Side-chain replacements in a minibinder designed against archaeal 50S ribosomal protein L30

The target, 50S ribosomal protein L30 from Archaea, had the sequence: MSKLVAVKVRGSIDANQKVKKTLQTLGLEKKNQARVMEDTDSNKGNMQQAKDYIAYGEVSDDFAEEIGEVGETVSLSPPSGGFKSTKRQYHQGGSLGNRDDMESLLKKMN

The starting design was a 76-residue minibinder: SFRERVFRMMSEMFRRIRELEERAARGENAAEILAAARRLRRSVRALERVAGGGKMIRRAFRRMKRRLERLIEQLQ

The predicted pose of the binder on its target:
Amino acid sequence: MSKLVAVKVRGSIDANQKVKKTLQTLGLEKKNQARVMEDTDSNKGNMQQAKDYIAYGEVSDDFAEEIGEVGETVSLSPPSGGFKSTKRQYHQGGSLGNRDDMESLLKKMN
Amino acid sequence: SFRERVFRMMSEMFRRIRELEERAARGENAAEILAAARRLRRSVRALERVAGGGKMIRRAFRRMKRRLERLIEQLQ
Repeated sequence: MSKLVAVKVRGSIDANQKVKKTLQTLGLEKKNQARVMEDTDSNKGNMQQAKDYIAYGEVSDDFAEEIGEVGETVSLSPPSGGFKSTKRQYHQGGSLGNRDDMESLLKKMN
Repeated sequence: SFRERVFRMMSEMFRRIRELEERAARGENAAEILAAARRLRRSVRALERVAGGGKMIRRAFRRMKRRLERLIEQLQ
């Protein structure tokens, strides 16, 4: 089974109001904050709305326990080695958006 | 790598804590659960001493220890 985790990668002061509201709903206000959420289409949709400011993806239930409680916003360390481009999506060589390596990223933010 | 092994061990420890909590909630074998919880607490403390890491890892160990202490207190 899996959970979703989202991490705020870059500041959102210049984001449009819809995205700012979505980040508020996700509980992600400051860089390097993360939140574990249930793996639902609604949560995926909210993460997709904020994809230009966050990294997100699935993690195993057991790994999610290491991050925090479901629904809890926690502060993580910056990733060792830093983020790749914070203006590009993951599949374009950057850090943002849906990632299939979320456990690996989060382990660097330990 | 060592870091990856630490994460795998932490995941397994959380799983074992959950299993002990579920057995206790079902009213199973309190003495066995208590003994297992005490053994797991020793293993958690041992890994914590060598794991290193930042906020996430330290928080994870704090959560594991808190859950085990509650379970042990409940059963002793």

The site comprised an acidic target helix bearing D62, F63, E65, E66 and I67, the following stretch through S77, and the C-terminal residues L106 to N110. The binder met it with its first and third helices and the loop preceding the third. All structures and outcomes described here reflect a computational view of the interface, and none was measured in the laboratory.

The first mutant, M56->V, replaced a methionine in the binder's third helix that lay against target I67, L76 and N110 and shared a backbone hydrogen bond with N110. Predicted affinity was severely compromised. The binder could no longer be placed reliably, possibly because valine was too short to reach the hydrophobic patch at target I67 and L76.

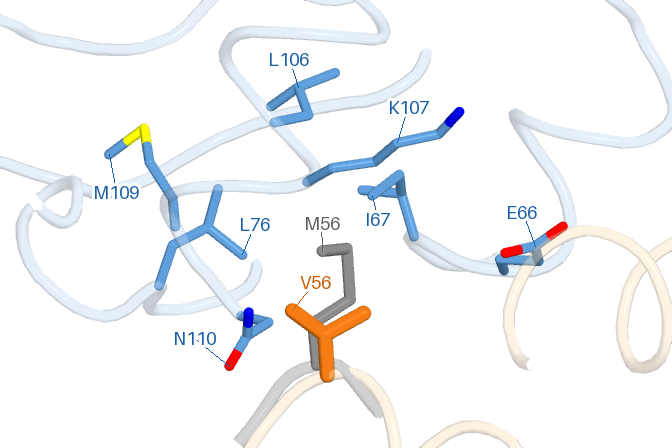
M56->V near target I67, L76 and N110, with the old side chain in gray, the new one in orange and target residues in blue. Each close-up shows one of several predicted models, with close polar atoms joined by dashes; the description keeps to bonds found in a majority of the models.

R67->V removed a third-helix arginine that formed a salt bridge with target E65. Once it was introduced, the modelled interaction weakened. Valine made no lasting contact, and a new hydrogen bond from binder R63 to the backbone of target G68 apparently could not replace the charge pair.

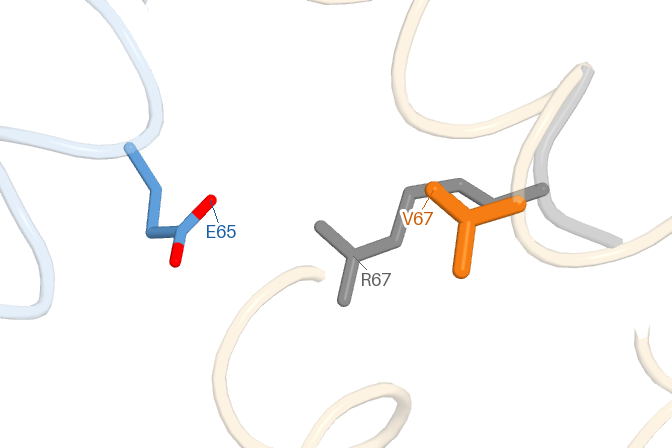
R67->V beside target E65.

In the first helix, F14->Q replaced a ring that rested on target E65 and E66. Relative to the best design so far, the mutant was predicted to be a poorer binder. Glutamine retained only E65, and binder R63 left target G68, although binder K55 and I57 gained contacts. The broad ring probably covered the glutamates' aliphatic stems better.

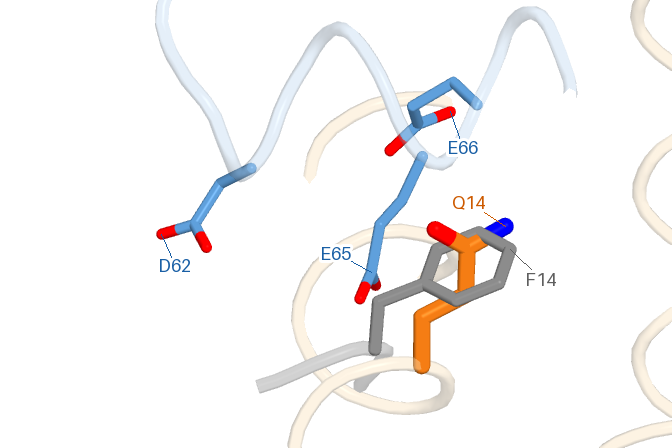
F14->Q with target D62, E65 and E66.

F14->I exchanged the same ring over target E65 and E66 for a branched aliphatic group. Computed affinity fell. Isoleucine still touched both glutamates, so the contacts alone did not explain the loss, but hydrophobicity seemed insufficient without the ring's size or flatness.

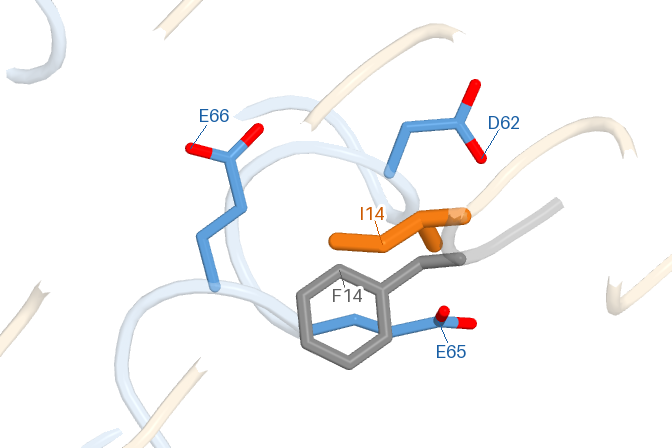
F14->I with target D62, E65 and E66.

F7->R + R59->L altered a first-helix ring lying against target F63 and K107 and a third-helix arginine lying against target V74. With both introduced, the predicted interaction weakened sharply. No dependable complex emerged. Placing a positive charge beside target K107 may have been unfavorable, though the two effects could not be separated.

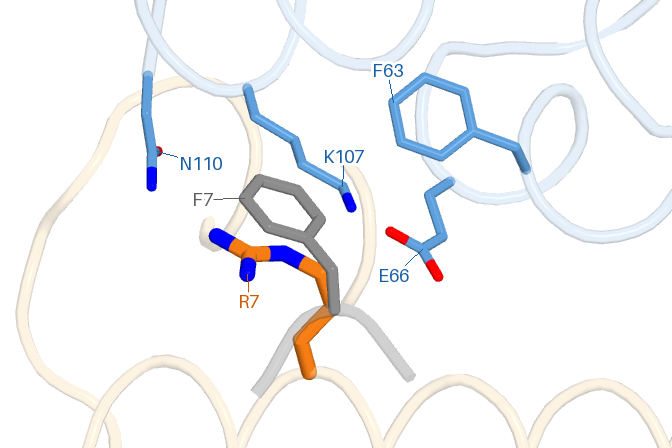
F7->R among target F63, E66, K107 and N110.

R63->I replaced a third-helix arginine that hydrogen-bonded to the backbone of target E65 and touched target G68. The mutant was expected to bind less well than the best design so far. Isoleucine made no persistent contact, presumably lacking the reach and the hydrogen-bond donors. Elsewhere, binder R59 gained a salt bridge to target E72, while binder S11 lost its backbone hydrogen bond to target E66.

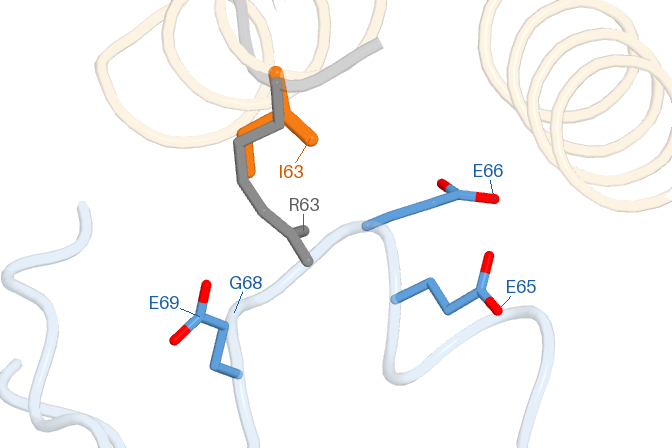
R63->I near target E65, E66, G68 and E69.

F7->L changed only the binder ring adjoining target F63 and K107. Predicted affinity dropped steeply. The binding mode became uncertain even though leucine is hydrophobic, suggesting that this position depended on the shape of an aromatic ring.

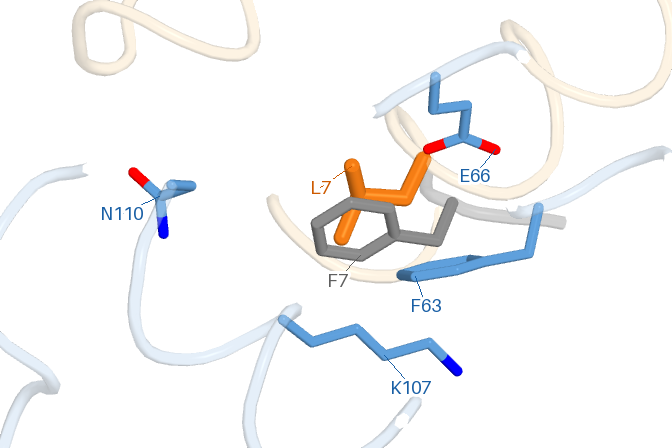
F7->L among target F63, E66, K107 and N110.

R3->K + F7->R paired a replacement of that ring with one at binder R3, a first-helix residue that only grazed target N110. Once both were in place, the modelled interaction became much weaker. The binder had no well-defined position. Given the leucine result, loss of the ring was the likelier cause, although the lysine was not tested alone.

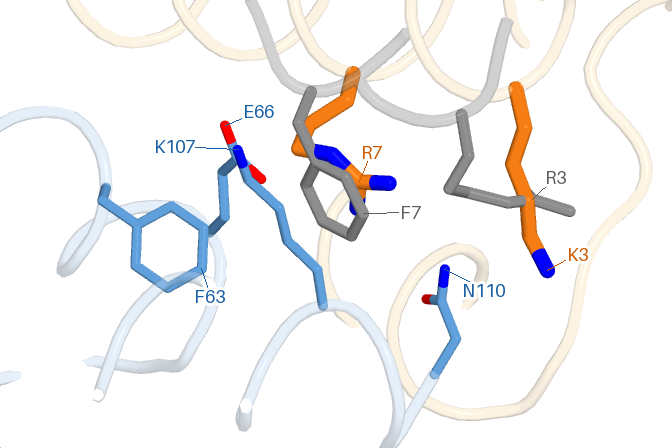
R3->K + F7->R with target F63, E66, K107 and N110.

A60->V enlarged a third-helix alanine that lightly brushed target E66. Relative to the best design so far, it gave an about equivalent predicted binder. Valine likewise only brushed E66. Binder K55, R59 and R63 gained contacts while F7, M10 and S11 lost some, so gains on one helix may have offset losses on the other. The replacement was not kept.

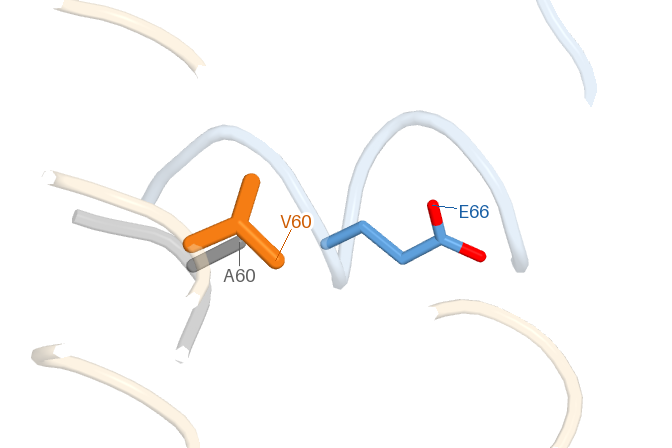
A60->V beside target E66.

F7->W + F14->W enlarged two binder rings, one against target F63 and K107 and the other against target E65 and E66. Computed affinity was greatly reduced. No reliable arrangement was found; indole may have been too bulky at either position or both.

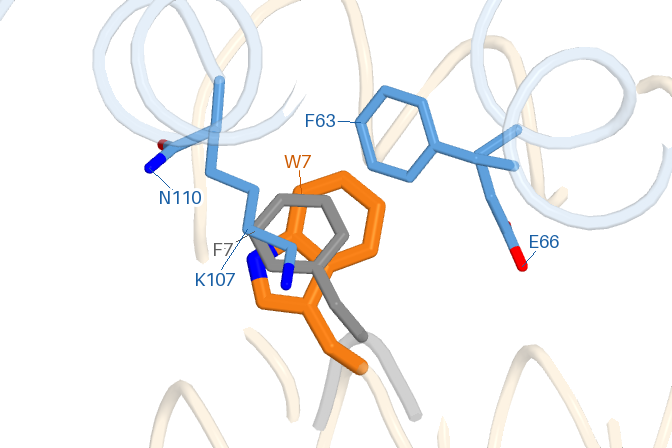
F7->W among target F63, E66, K107 and N110.

M56->T + I57->N put polar groups in place of the methionine touching target I67, L76 and N110 and the adjacent isoleucine touching N110. With this pair introduced, the predicted interaction weakened. Both new residues hydrogen-bonded to target N110, but threonine missed I67 and L76, and binder G54 and K55 lost their bonds to the N110 backbone. The asparagine's hydrogen bonds may have helped keep the binder seated without making up for the hydrophobic contact.

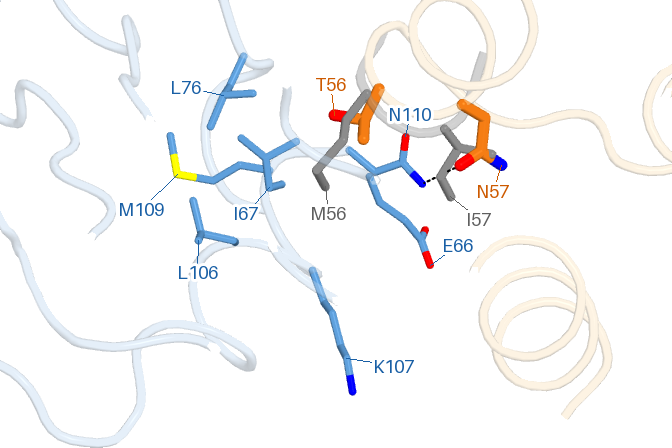
M56->T + I57->N near target I67, L76 and N110.

M56->K + I57->Q placed longer polar side chains at the same positions, which had faced target I67, L76 and N110. This was predicted to be a far poorer binder than the best design so far. Its placement was unresolved, plausibly in part because a charged lysine suited the hydrophobic patch badly.

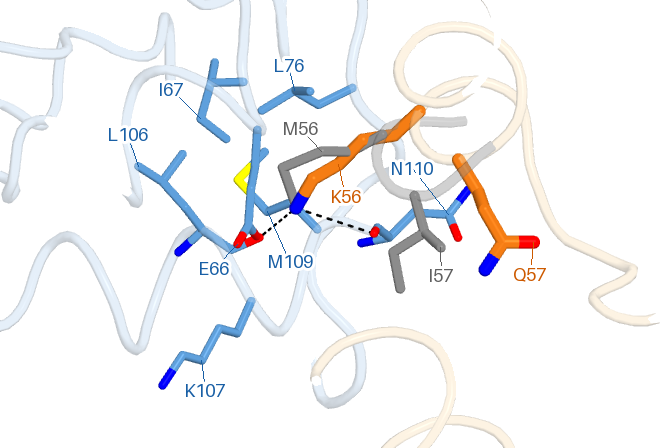
M56->K + I57->Q near target I67, L76 and N110.

S11->R + M56->A replaced a first-helix serine hydrogen-bonded to target E66 and truncated the methionine over target I67 and L76. Expected affinity suffered heavily. No convincing complex formed in the prediction. Alanine probably left the patch uncovered, though crowding by the arginine could also have contributed.

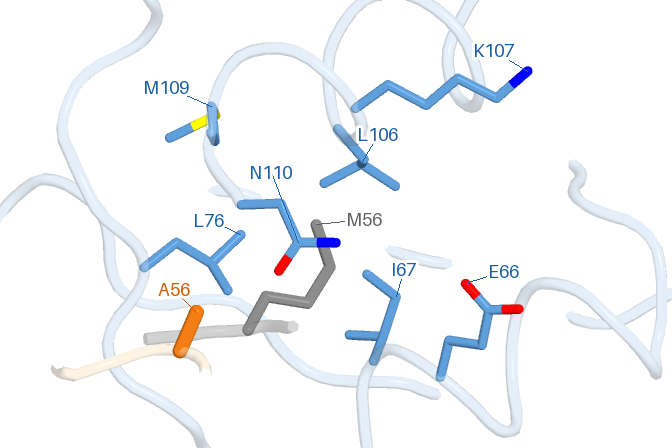
M56->A near target I67, L76 and N110.

F7->Y added a hydroxyl to the binder ring against target F63 and K107. Once it was introduced, the computed interaction weakened. Tyrosine kept both contacts and added a hydrogen bond to the K107 backbone, so the contacts did not account for the decline. The penalty was milder than with leucine, consistent with a preference for a phenylalanine-like ring.

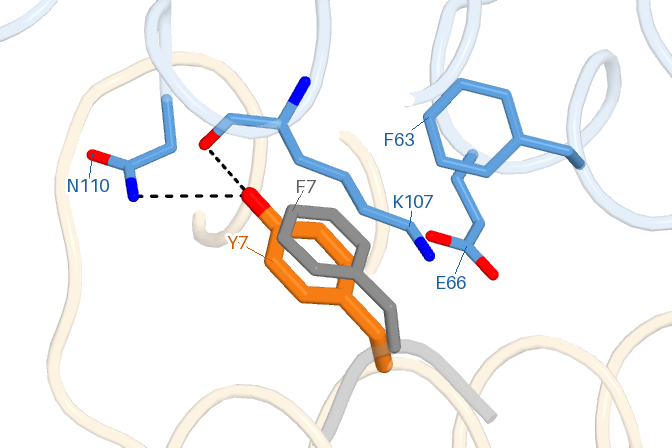
F7->Y among target F63, E66, K107 and N110.

S11->A + R23->A removed the serine hydroxyl bonded to target E66 and a first-helix arginine with no regular target contact. Relative to the best design so far, still the starting sequence, the mutant was a better predicted binder, and both replacements were carried forward. Binder A11 only skimmed target D62 and E66, and A23 remained unengaged, leaving no explanation in the contacts. Alanine may have stabilized the helix, but neither replacement could be credited individually.

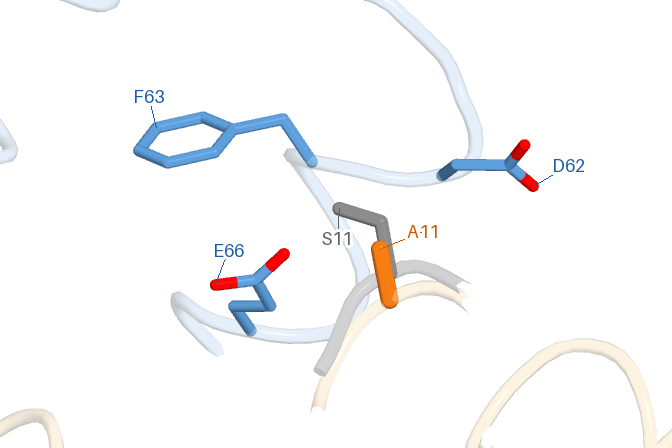
S11->A with target D62, F63 and E66.

On this new background, M56->I replaced the methionine against target I67, L76 and N110. Predicted affinity improved greatly, and the replacement was retained. Isoleucine kept those partners and also reached target E66. Binder A11 and R15 settled against target D62, binder F7 traded target F63 for N110, and binder G54 lost its hydrogen bonds to N110. Longer than valine and less flexible than methionine, isoleucine may have filled the patch more snugly, although valine had been tried only on the earlier background.

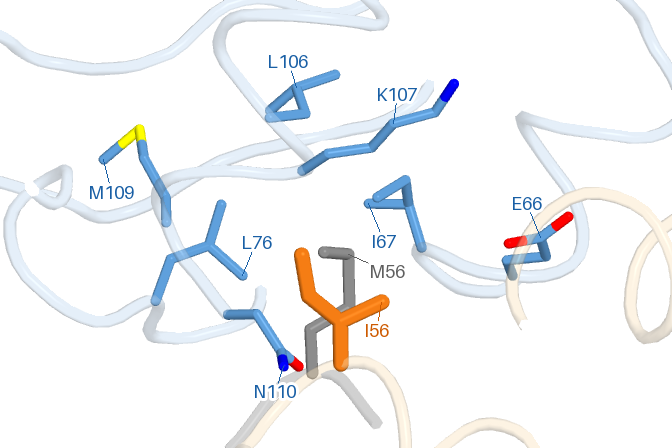
M56->I near target E66, I67, L76 and N110.

A11->N + R67->W changed the alanine that touched target D62 and made a backbone hydrogen bond to target E66, along with the arginine paired with target E65. With both introduced, the modelled interaction weakened. Asparagine preserved the alanine's contacts, but tryptophan merely leaned on E65, and binder R15 lost touch with target D62. As with R67->V, the missing salt bridge was a likely cause, though the asparagine could have shared in the effect.

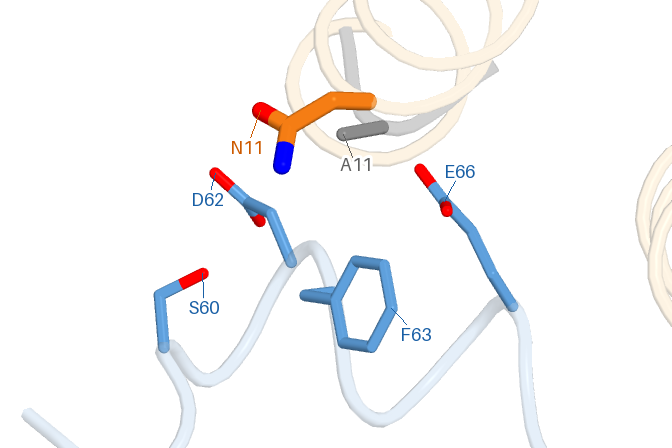
A11->N with target S60, D62, F63 and E66.

The best design overall carried S11->A + R23->A + M56->I and was predicted to bind far better than the start, with a confidently modelled interface. Its sequence was: SFRERVFRMMAEMFRRIRELEEAAARGENAAEILAAARRLRRSVRALERVAGGGKIIRRAFRRMKRRLERLIEQLQ

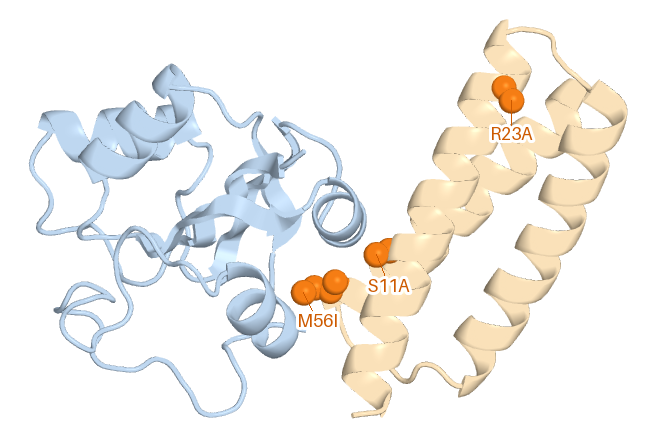
The whole final complex, with the target in pale blue, the binder in pale orange and side chains differing from the start as orange spheres.

Taken together, the predictions favored closely fitted hydrophobic side chains bordered by arginines. At binder position 56 they favored isoleucine over the patch formed by target I67 and L76, with the nearby backbone hydrogen-bonded to target N110. Phenylalanine was the best residue tried at position 7, against target K107, and at position 14, across target E65 and E66. Binder R63 and R67 appeared to need their long, charged side chains to engage target E65, and the final model also showed salt bridges from binder R18 to target D62 and E65, R59 to target E72, R66 to target E69, and E4 to target K107. Alanines at binder positions 11 and 23 were favored as a pair. The predictions disfavored designs with a short, polar or charged residue at 56, with either phenylalanine exchanged for the alternatives tried, or with hydrophobic residues in place of the arginines at 63 and 67.